The starting design is a nanobody set against the Hpt protein of Pseudodesulfovibrio, mainly on its helices.

Target sequence: MKRFQVMIDADLQPILPRYFEIRWEELRQMEEAAGKGDGEMLRTLGHRLKGTGSSYGFRRLTELGAAIEDAGQAVDIKGAAGLIAEVRQYLEHVDIIFGSQD

Starting binder: EVQLVESGGGVVQPGGSLRLSCAASGFTFGNYLTYWYRQAAGIERELIAAIDGQRHQMYVDSVKGRFTISRDNSENTMYLQMNSLRAEDTGLYYCATSSAGDGSFGDGYWGQGTLVTVSS

This is the structural model for those sequences.
């Protein structure tokens, strides 16, 4: 299975478990929205994922958030569902490497 | 120009409370995470709490249950309610972002800090 390595500021280590807990709940919300065909909710949830991914430097989450936002706005539910599956794969297989901020 | 300005620090006895504020200008908190850090004399800054645009709160163990982070997005202001203060809470408290809004690793804005002294 493909693994994703991400370098994160070591200062953030104590809150990463809570950060990911929130991301897993948001993923469940995205799956629900896709099941309902709710493009507006998908746009909103994608926008949120983009912002929170950017805050921690999770570039892949940022990219997926932006793409889900676009798919939601276009009411491309099938496209959004595929992107949501990629979010799940990322959260399941990300490896965190802690470093100093320079 | 981005500015983060902390206020509300002071001298307090153990067991006391303080409420810190961080007012932002030139930067909108939006959906980004924002942070409180603290730094005791002679050691590196440590993260103590974070909050996102949906107001999900994140805390380090040493402050959990005693500190409450909150955010008023309409006023672009973040808060830290500090209760049950201990001597080890003494330090300079900073608000910060992890980026200038783009999420790049290593980027961010910091305030100048507000001093909290817990002394009997």
């Amino acid at each position: 299975m493909k693994r994703f390595q991400v370098m994160i500021d070591a200062d953030l280590q104590p809150i990463l478990p809570r950060y990911f807990e929130i991301r897993w709940e948001e993923l469940r919300q995205m799956e629900e929205a896709a099941g309902k065909g709710d493009g507006e909710m998908l746009r909103t949830l994608g926008h949120r994922l983009k912002g929170t991914g950017s805050s921690y430097g999770f570039r892949r989450l940022t990219e997926l958030g932006a793409a889900i936002e676009d798919a939601g706005q276009a009411v491309d539910i099938k496209g959004a569902a595929g992107l949501i599956a990629e979010v799940r794969q990322y959260l399941e297989h990300v490896d965190i490497i802690f470093g100093s901020q320079d | 120009e981005v500015q983060l300005v902390e206020s509300g620090g002071g001298v307090v006895q153990p067991g006391g409370s303080l409420r810190l504020s961080c007012a932002a200008s030139g930067f909108t908190f939006g959906n980004y995470l924002t942070y409180w850090y603290r730094q005791a004399a002679g050691i590196e800054r440590e993260l103590i709490a974070a909050i996102d645009g949906q107001r999900h709160q994140m805390y380090v163990d040493s402050v959990k249950g005693r500190f409450t982070i909150s955010r008023d997005n309409s006023e672009n202001t973040m808060y830290l309610q500090m209760n049950s203060l201990r001597a080890e809470d003494t330090g300079l408290y900073y608000c910060a972002t992890s980026s200038a809004g783009d999420g790049s690793f290593g980027d961010g804005y910091w305030g100048q800090g507000t001093l909290v002294t817990v002394s009997s």

Numbering runs sequentially along each chain, without an antibody scheme. In the binder's CDR1, L33 rests on target S55 and Y56. In CDR2, Q54 hydrogen-bonds to target R48, H56 meets target I22, and M58 lies against target I15, R18 and Y19. In CDR3, F105 contacts target I8, while framework residues cover target D11, L12, P14 and I15. All structures and outcomes here are computed, with no experiments behind them.

## Mutant 1

Does Q57H/D102E/S104G retain, exceed or fall short of the starting design's binding?

Prediction: It falls short. The original residues make little target contact, and the mutant cannot be placed reliably, so the loss is unexplained.

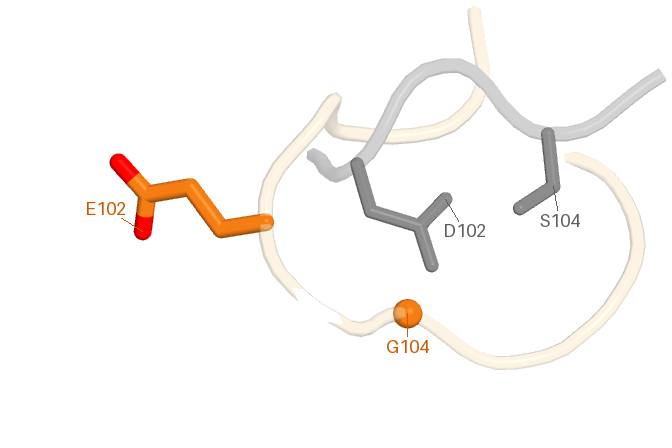
D102E and S104G on the earlier pose, old side chains gray and new orange, with no target residue (otherwise blue) close enough to draw. Each close-up shows one of several predicted models, with close polar atoms joined by dashes; the text follows the consensus of the predictions, so the two can differ.

## Mutant 2

Does N31A/H56M/S99T make the nanobody a weaker binder?

Prediction: Yes, weaker. Beforehand, binder H56 contacts target I22 and binder N31 grazes target G51. No dependable pose emerges, and no single substitution can be blamed.

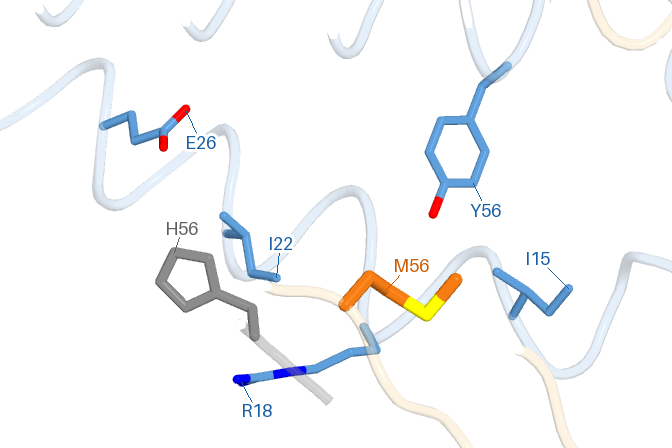
H56M with target R18, I22 and E26.

## Mutant 3

How does M58Q/D102Q/D107S affect recognition of the target?

Prediction: Recognition suffers. Only M58 has substantial contacts to lose. Polar glutamine may suit target I15 and Y19 less well, but the pose is uncertain and the substitution is not isolated.

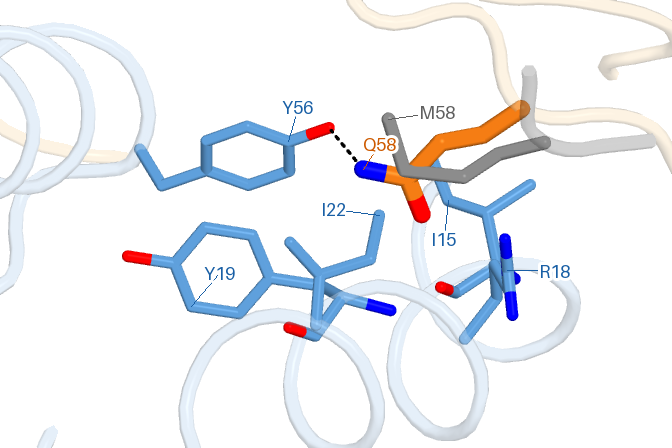
M58Q with target I15, R18 and Y19.

## Mutant 4

Does M58L match, exceed or fall short of the starting design's binding?

Prediction: It falls short. Branched leucine may fit target I15, R18 and Y19 less easily than flexible methionine in this background, though no trustworthy pose confirms it.

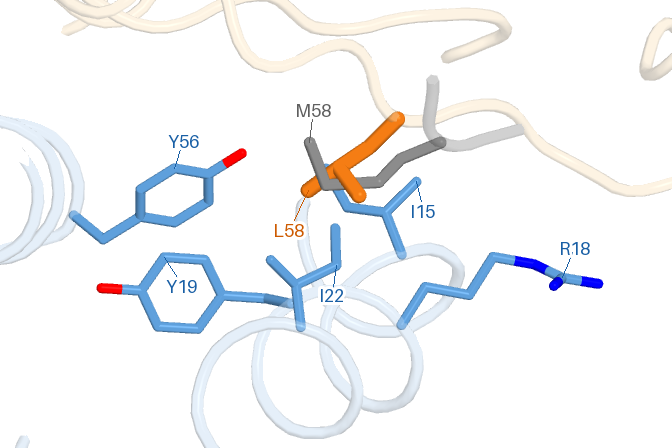
M58L with target I15, R18 and Y19.

## Mutant 5

Does H56E weaken binding?

Prediction: No, binding is far stronger. Glutamate keeps histidine's contact with target I22 and adds salt bridges to target R23 and R48, which probably outweigh repulsion from nearby target E26. The pose shifts, moving binder Q54's packing from target R48 to G51 and T52. This mutant becomes the working design.

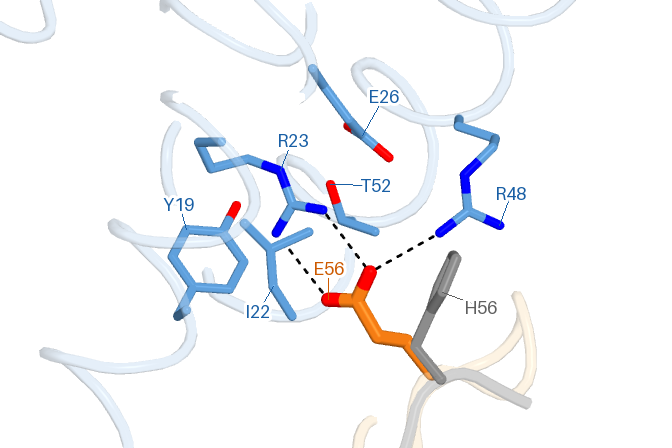
H56E on the new pose, with target I22, R23, E26 and R48.

## Mutant 6

Does M58L now retain, exceed or fall short of the working design's binding?

Prediction: It retains it. Leucine preserves the contacts with target I15, R18 and Y19 and also reaches target Y56. Tolerance for leucine apparently depends on the background, which now includes binder E56. The working design keeps M58.

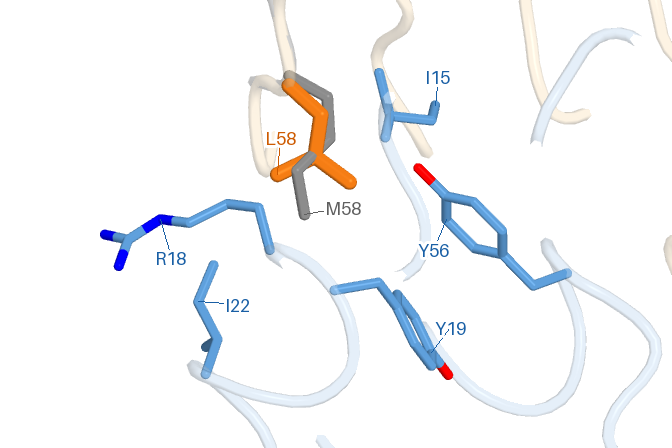
M58L with target I15, R18, Y19 and Y56.

## Mutant 7

Does E56Y make a weaker binder?

Prediction: Yes, far weaker. Tyrosine lies against target I22 and T52 and hydrogen-bonds to target E26, but the salt bridges to target R23 and R48 vanish. Charge seems to matter more here than bulk.

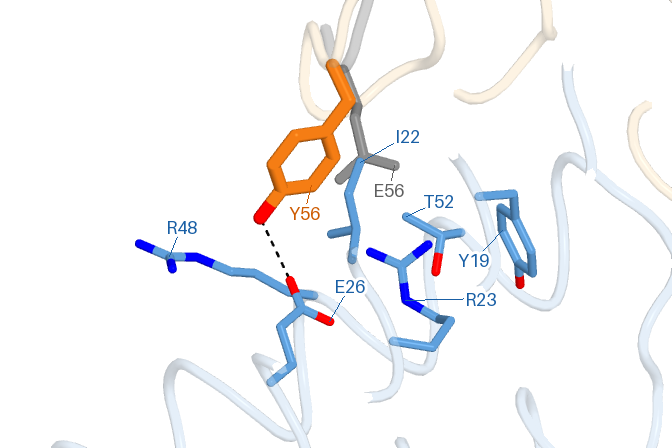
E56Y with target I22, R23, E26, R48 and T52.

## Mutant 8

What does G106N do to recognition?

Prediction: Recognition suffers. Neither residue does more than brush the target, yet binder F105 loses target I8, and binder G103 loses its backbone hydrogen bond to target S54. Glycine may permit a loop shape that asparagine disturbs.

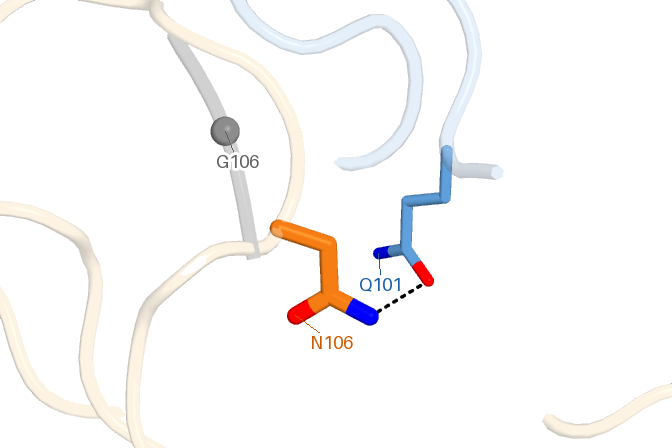
G106N on the new pose, with target Q101.

## Mutant 9

Does N31Y/G103S/F105L retain, exceed or fall short of the working design's binding?

Prediction: It falls far short. Binder Y31 lacks asparagine's side-chain hydrogen bonds to target S54 and S55, and binder S103 disengages. Leucine also leaves the patch that F105 covers: target M7, I8, D9, G99 and Q101. Any of these losses could contribute.

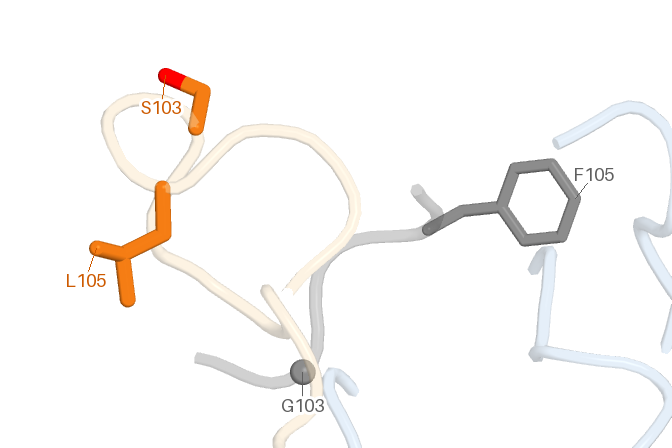
F105L and G103S on the new pose, with no target residue close enough to draw.

## Mutant 10

Does N31D/L33D/D102N weaken binding?

Prediction: Yes, greatly, and no credible pose remains. Binder L33 normally nestles against target L12, S55 and Y56. Burying a charge there is plausibly costly, although the other substitutions may share the blame.

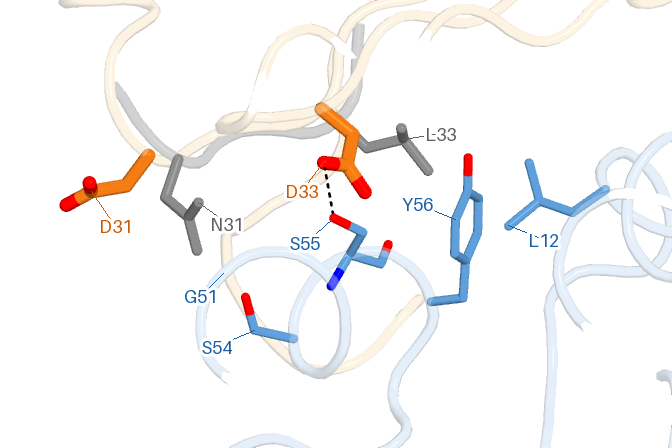
L33D and N31D with target L12, S54, S55 and Y56.

## Mutant 11

How does recognition respond to N31D/M58I/F105N?

Prediction: It suffers. Isoleucine adds contact with target I22, but binder D31 keeps only the backbone hydrogen bond to target S55. Small, polar N105 gives up phenylalanine's broad packing, a likely part of the cost.

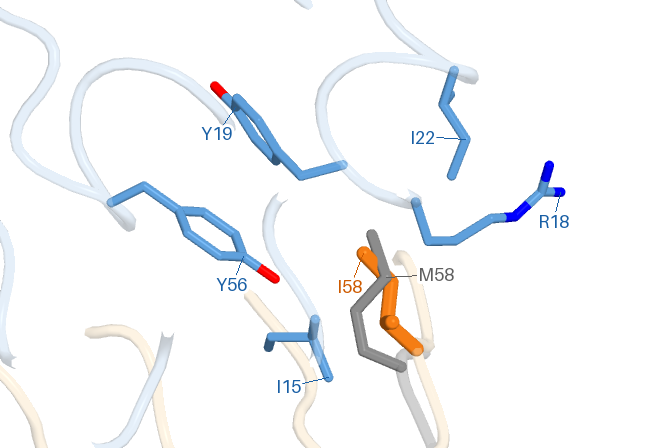
M58I with target I15, R18, Y19 and I22.

## Mutant 12

Does M58V match, exceed or fall short of the working design's binding?

Prediction: It falls short. Valine contacts target I15 and R18 but seems too short to reach target Y19. Binder Y37 and L47 also lose hold of target D11 and L12, respectively.

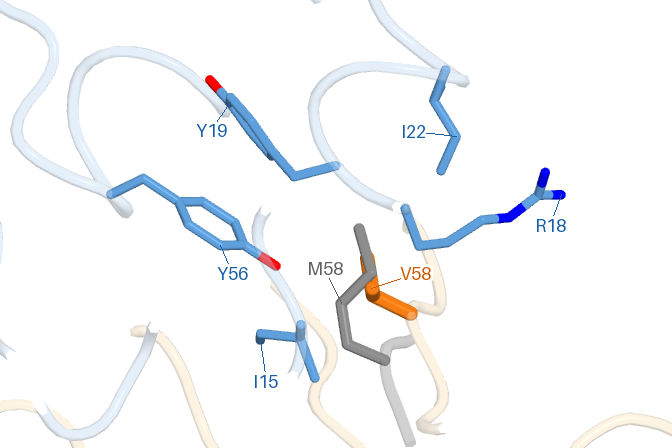
M58V with target I15, R18 and Y19.

## Mutant 13

Does A50Y/G53E/G103A make a weaker binder?

Prediction: Yes, far weaker. The nanobody sits differently: Y50 meets target M7, E53 pairs with target R59, and the backbone at binder position 103 bonds to target Q5 instead of S54. The larger side chains together may not fit the earlier arrangement.

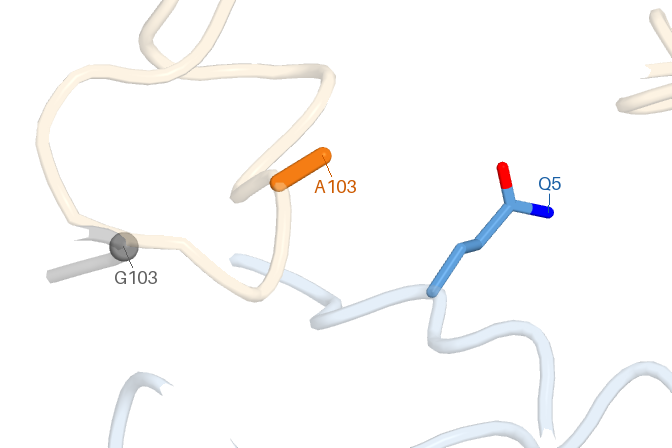
G103A on the new pose, with target Q5.

## Mutant 14

What is the effect of Q54E/D107K/G108K on recognition?

Prediction: Recognition improves. Binder E54 keeps glutamine's contacts with target G51 and T52 and adds packing against positively charged target R48. Where glycine hardly touches, K108 forms salt bridges with target D9 and D11, while K107 only skims target Q101. Better charge matching probably helps, though no substitution is tested alone. All three enter the working design.

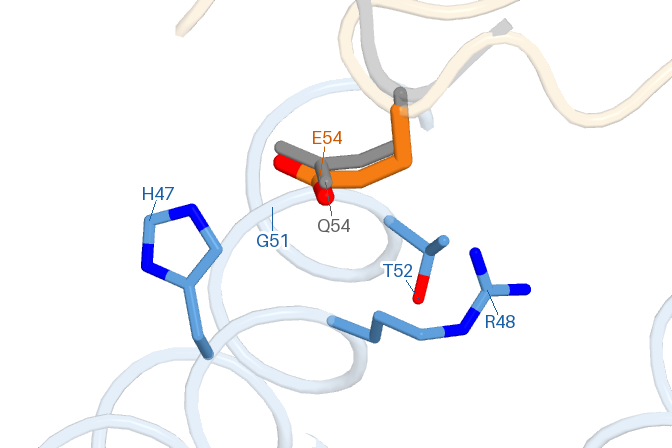
Q54E with target H47, R48, G51 and T52.

## Mutant 15

Does G53A retain, exceed or fall short of the working design's binding?

Prediction: It retains it. A glancing contact with target S55 becomes a backbone hydrogen bond, and binder D52 settles against target Y56, without clear benefit. The working design keeps G53.

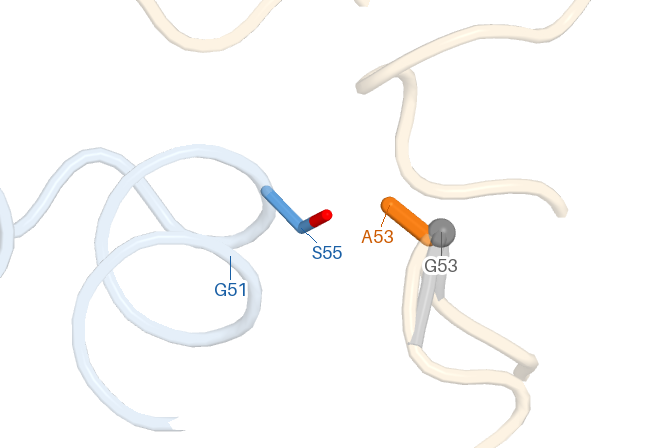
G53A with target G51 and S55.

## Mutant 16

Does G53N/M58I/S98L weaken binding?

Prediction: Yes, it does. Binder N53 and L98 scarcely engage the target. Isoleucine again adds target I22 while binder V60 loses target P14, but these small changes do not clearly explain the decline.

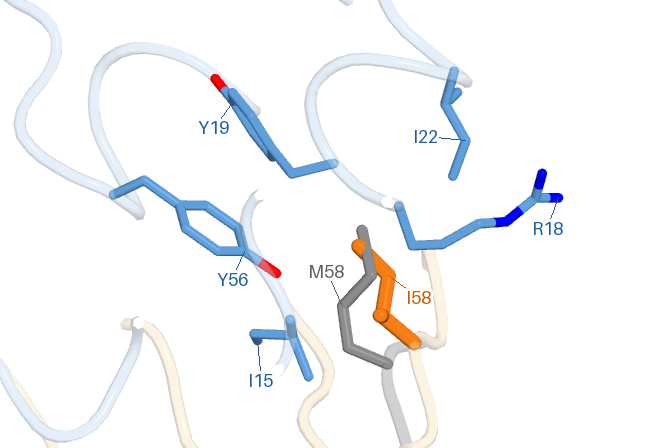
M58I with target I15, R18, Y19 and I22.

## Mutant 17

How does G53N/S98L/S104T affect recognition?

Prediction: Recognition suffers greatly. Binder N53 gains hydrogen bonds to target G51 and S55, while L98 and T104 make little or no contact. Binder N31, L47 and E54 lose contacts with target S55, L12 and G51, respectively, suggesting that the new bonds come at the expense of the wider fit.

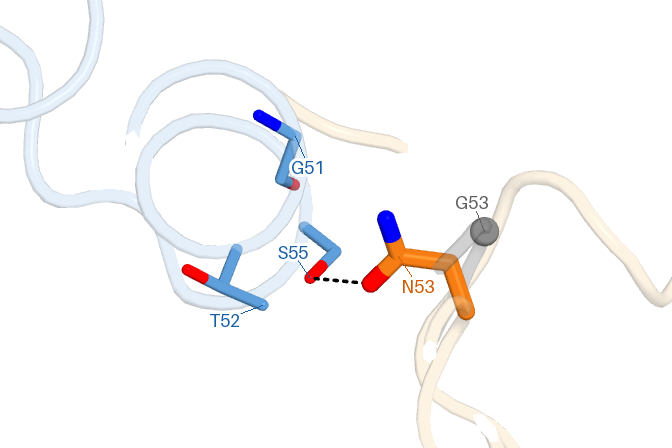
G53N with target G51, T52 and S55.

## Mutant 18

Does L33H/E54F/F105W retain, exceed or fall short of the working design's binding?

Prediction: It falls far short. Histidine adds hydrogen bonds to target S55 and Y56, but F54 trades target G51 and T52 for H47, and W105 loses the patch held by F105. Salt bridges to target R23 and D11 also break. The bulkier combination may unseat the binder.

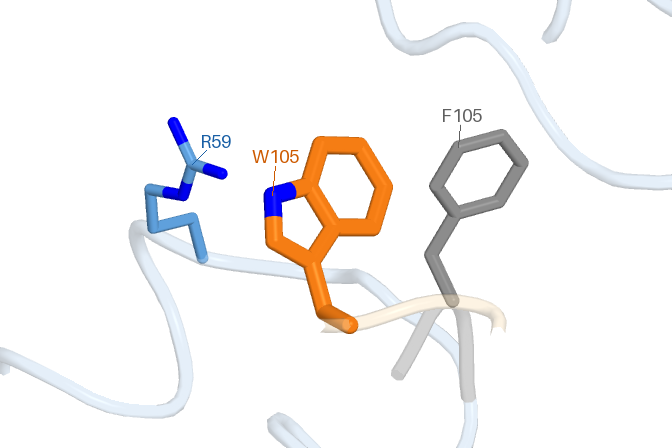
F105W on the new pose, with target R59.

## What the target favors

The best design overall is mutant 14, carrying Q54E/H56E/D107K/G108K. It is predicted to bind far better than the start, with a confidently modelled interface.

Final binder: EVQLVESGGGVVQPGGSLRLSCAASGFTFGNYLTYWYRQAAGIERELIAAIDGEREQMYVDSVKGRFTISRDNSENTMYLQMNSLRAEDTGLYYCATSSAGDGSFGKKYWGQGTLVTVSS

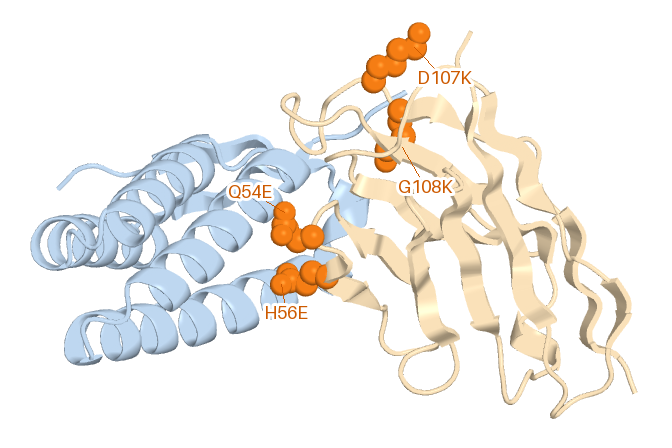
The final complex, target pale blue and binder pale orange, with side chains that differ from the start as orange spheres.

The predictions favor complementary charges around a hydrophobic center. The clearest case is glutamate at binder position 56, facing target R23 and R48. Binder E54 near target R48 and binder K108 beside target D9 and D11 are supported only as a group with K107.

For packing, they favor keeping binder L33 against target S55 and Y56, and binder F105 across the patch around target I8, although neither is varied alone. Binder position 58 suits a hydrophobic side chain long enough to reach target Y19, with methionine the most dependable. Binder N31, Y35, Y37, L47 and V60 complete the interface.

They disfavor tyrosine at binder position 56, valine at 58, asparagine at 106, and combinations that replace L33 or F105 or put anything larger than alanine at 53. Extra hydrogen bonds do not reliably improve predicted binding, especially when existing packing or salt bridges are lost.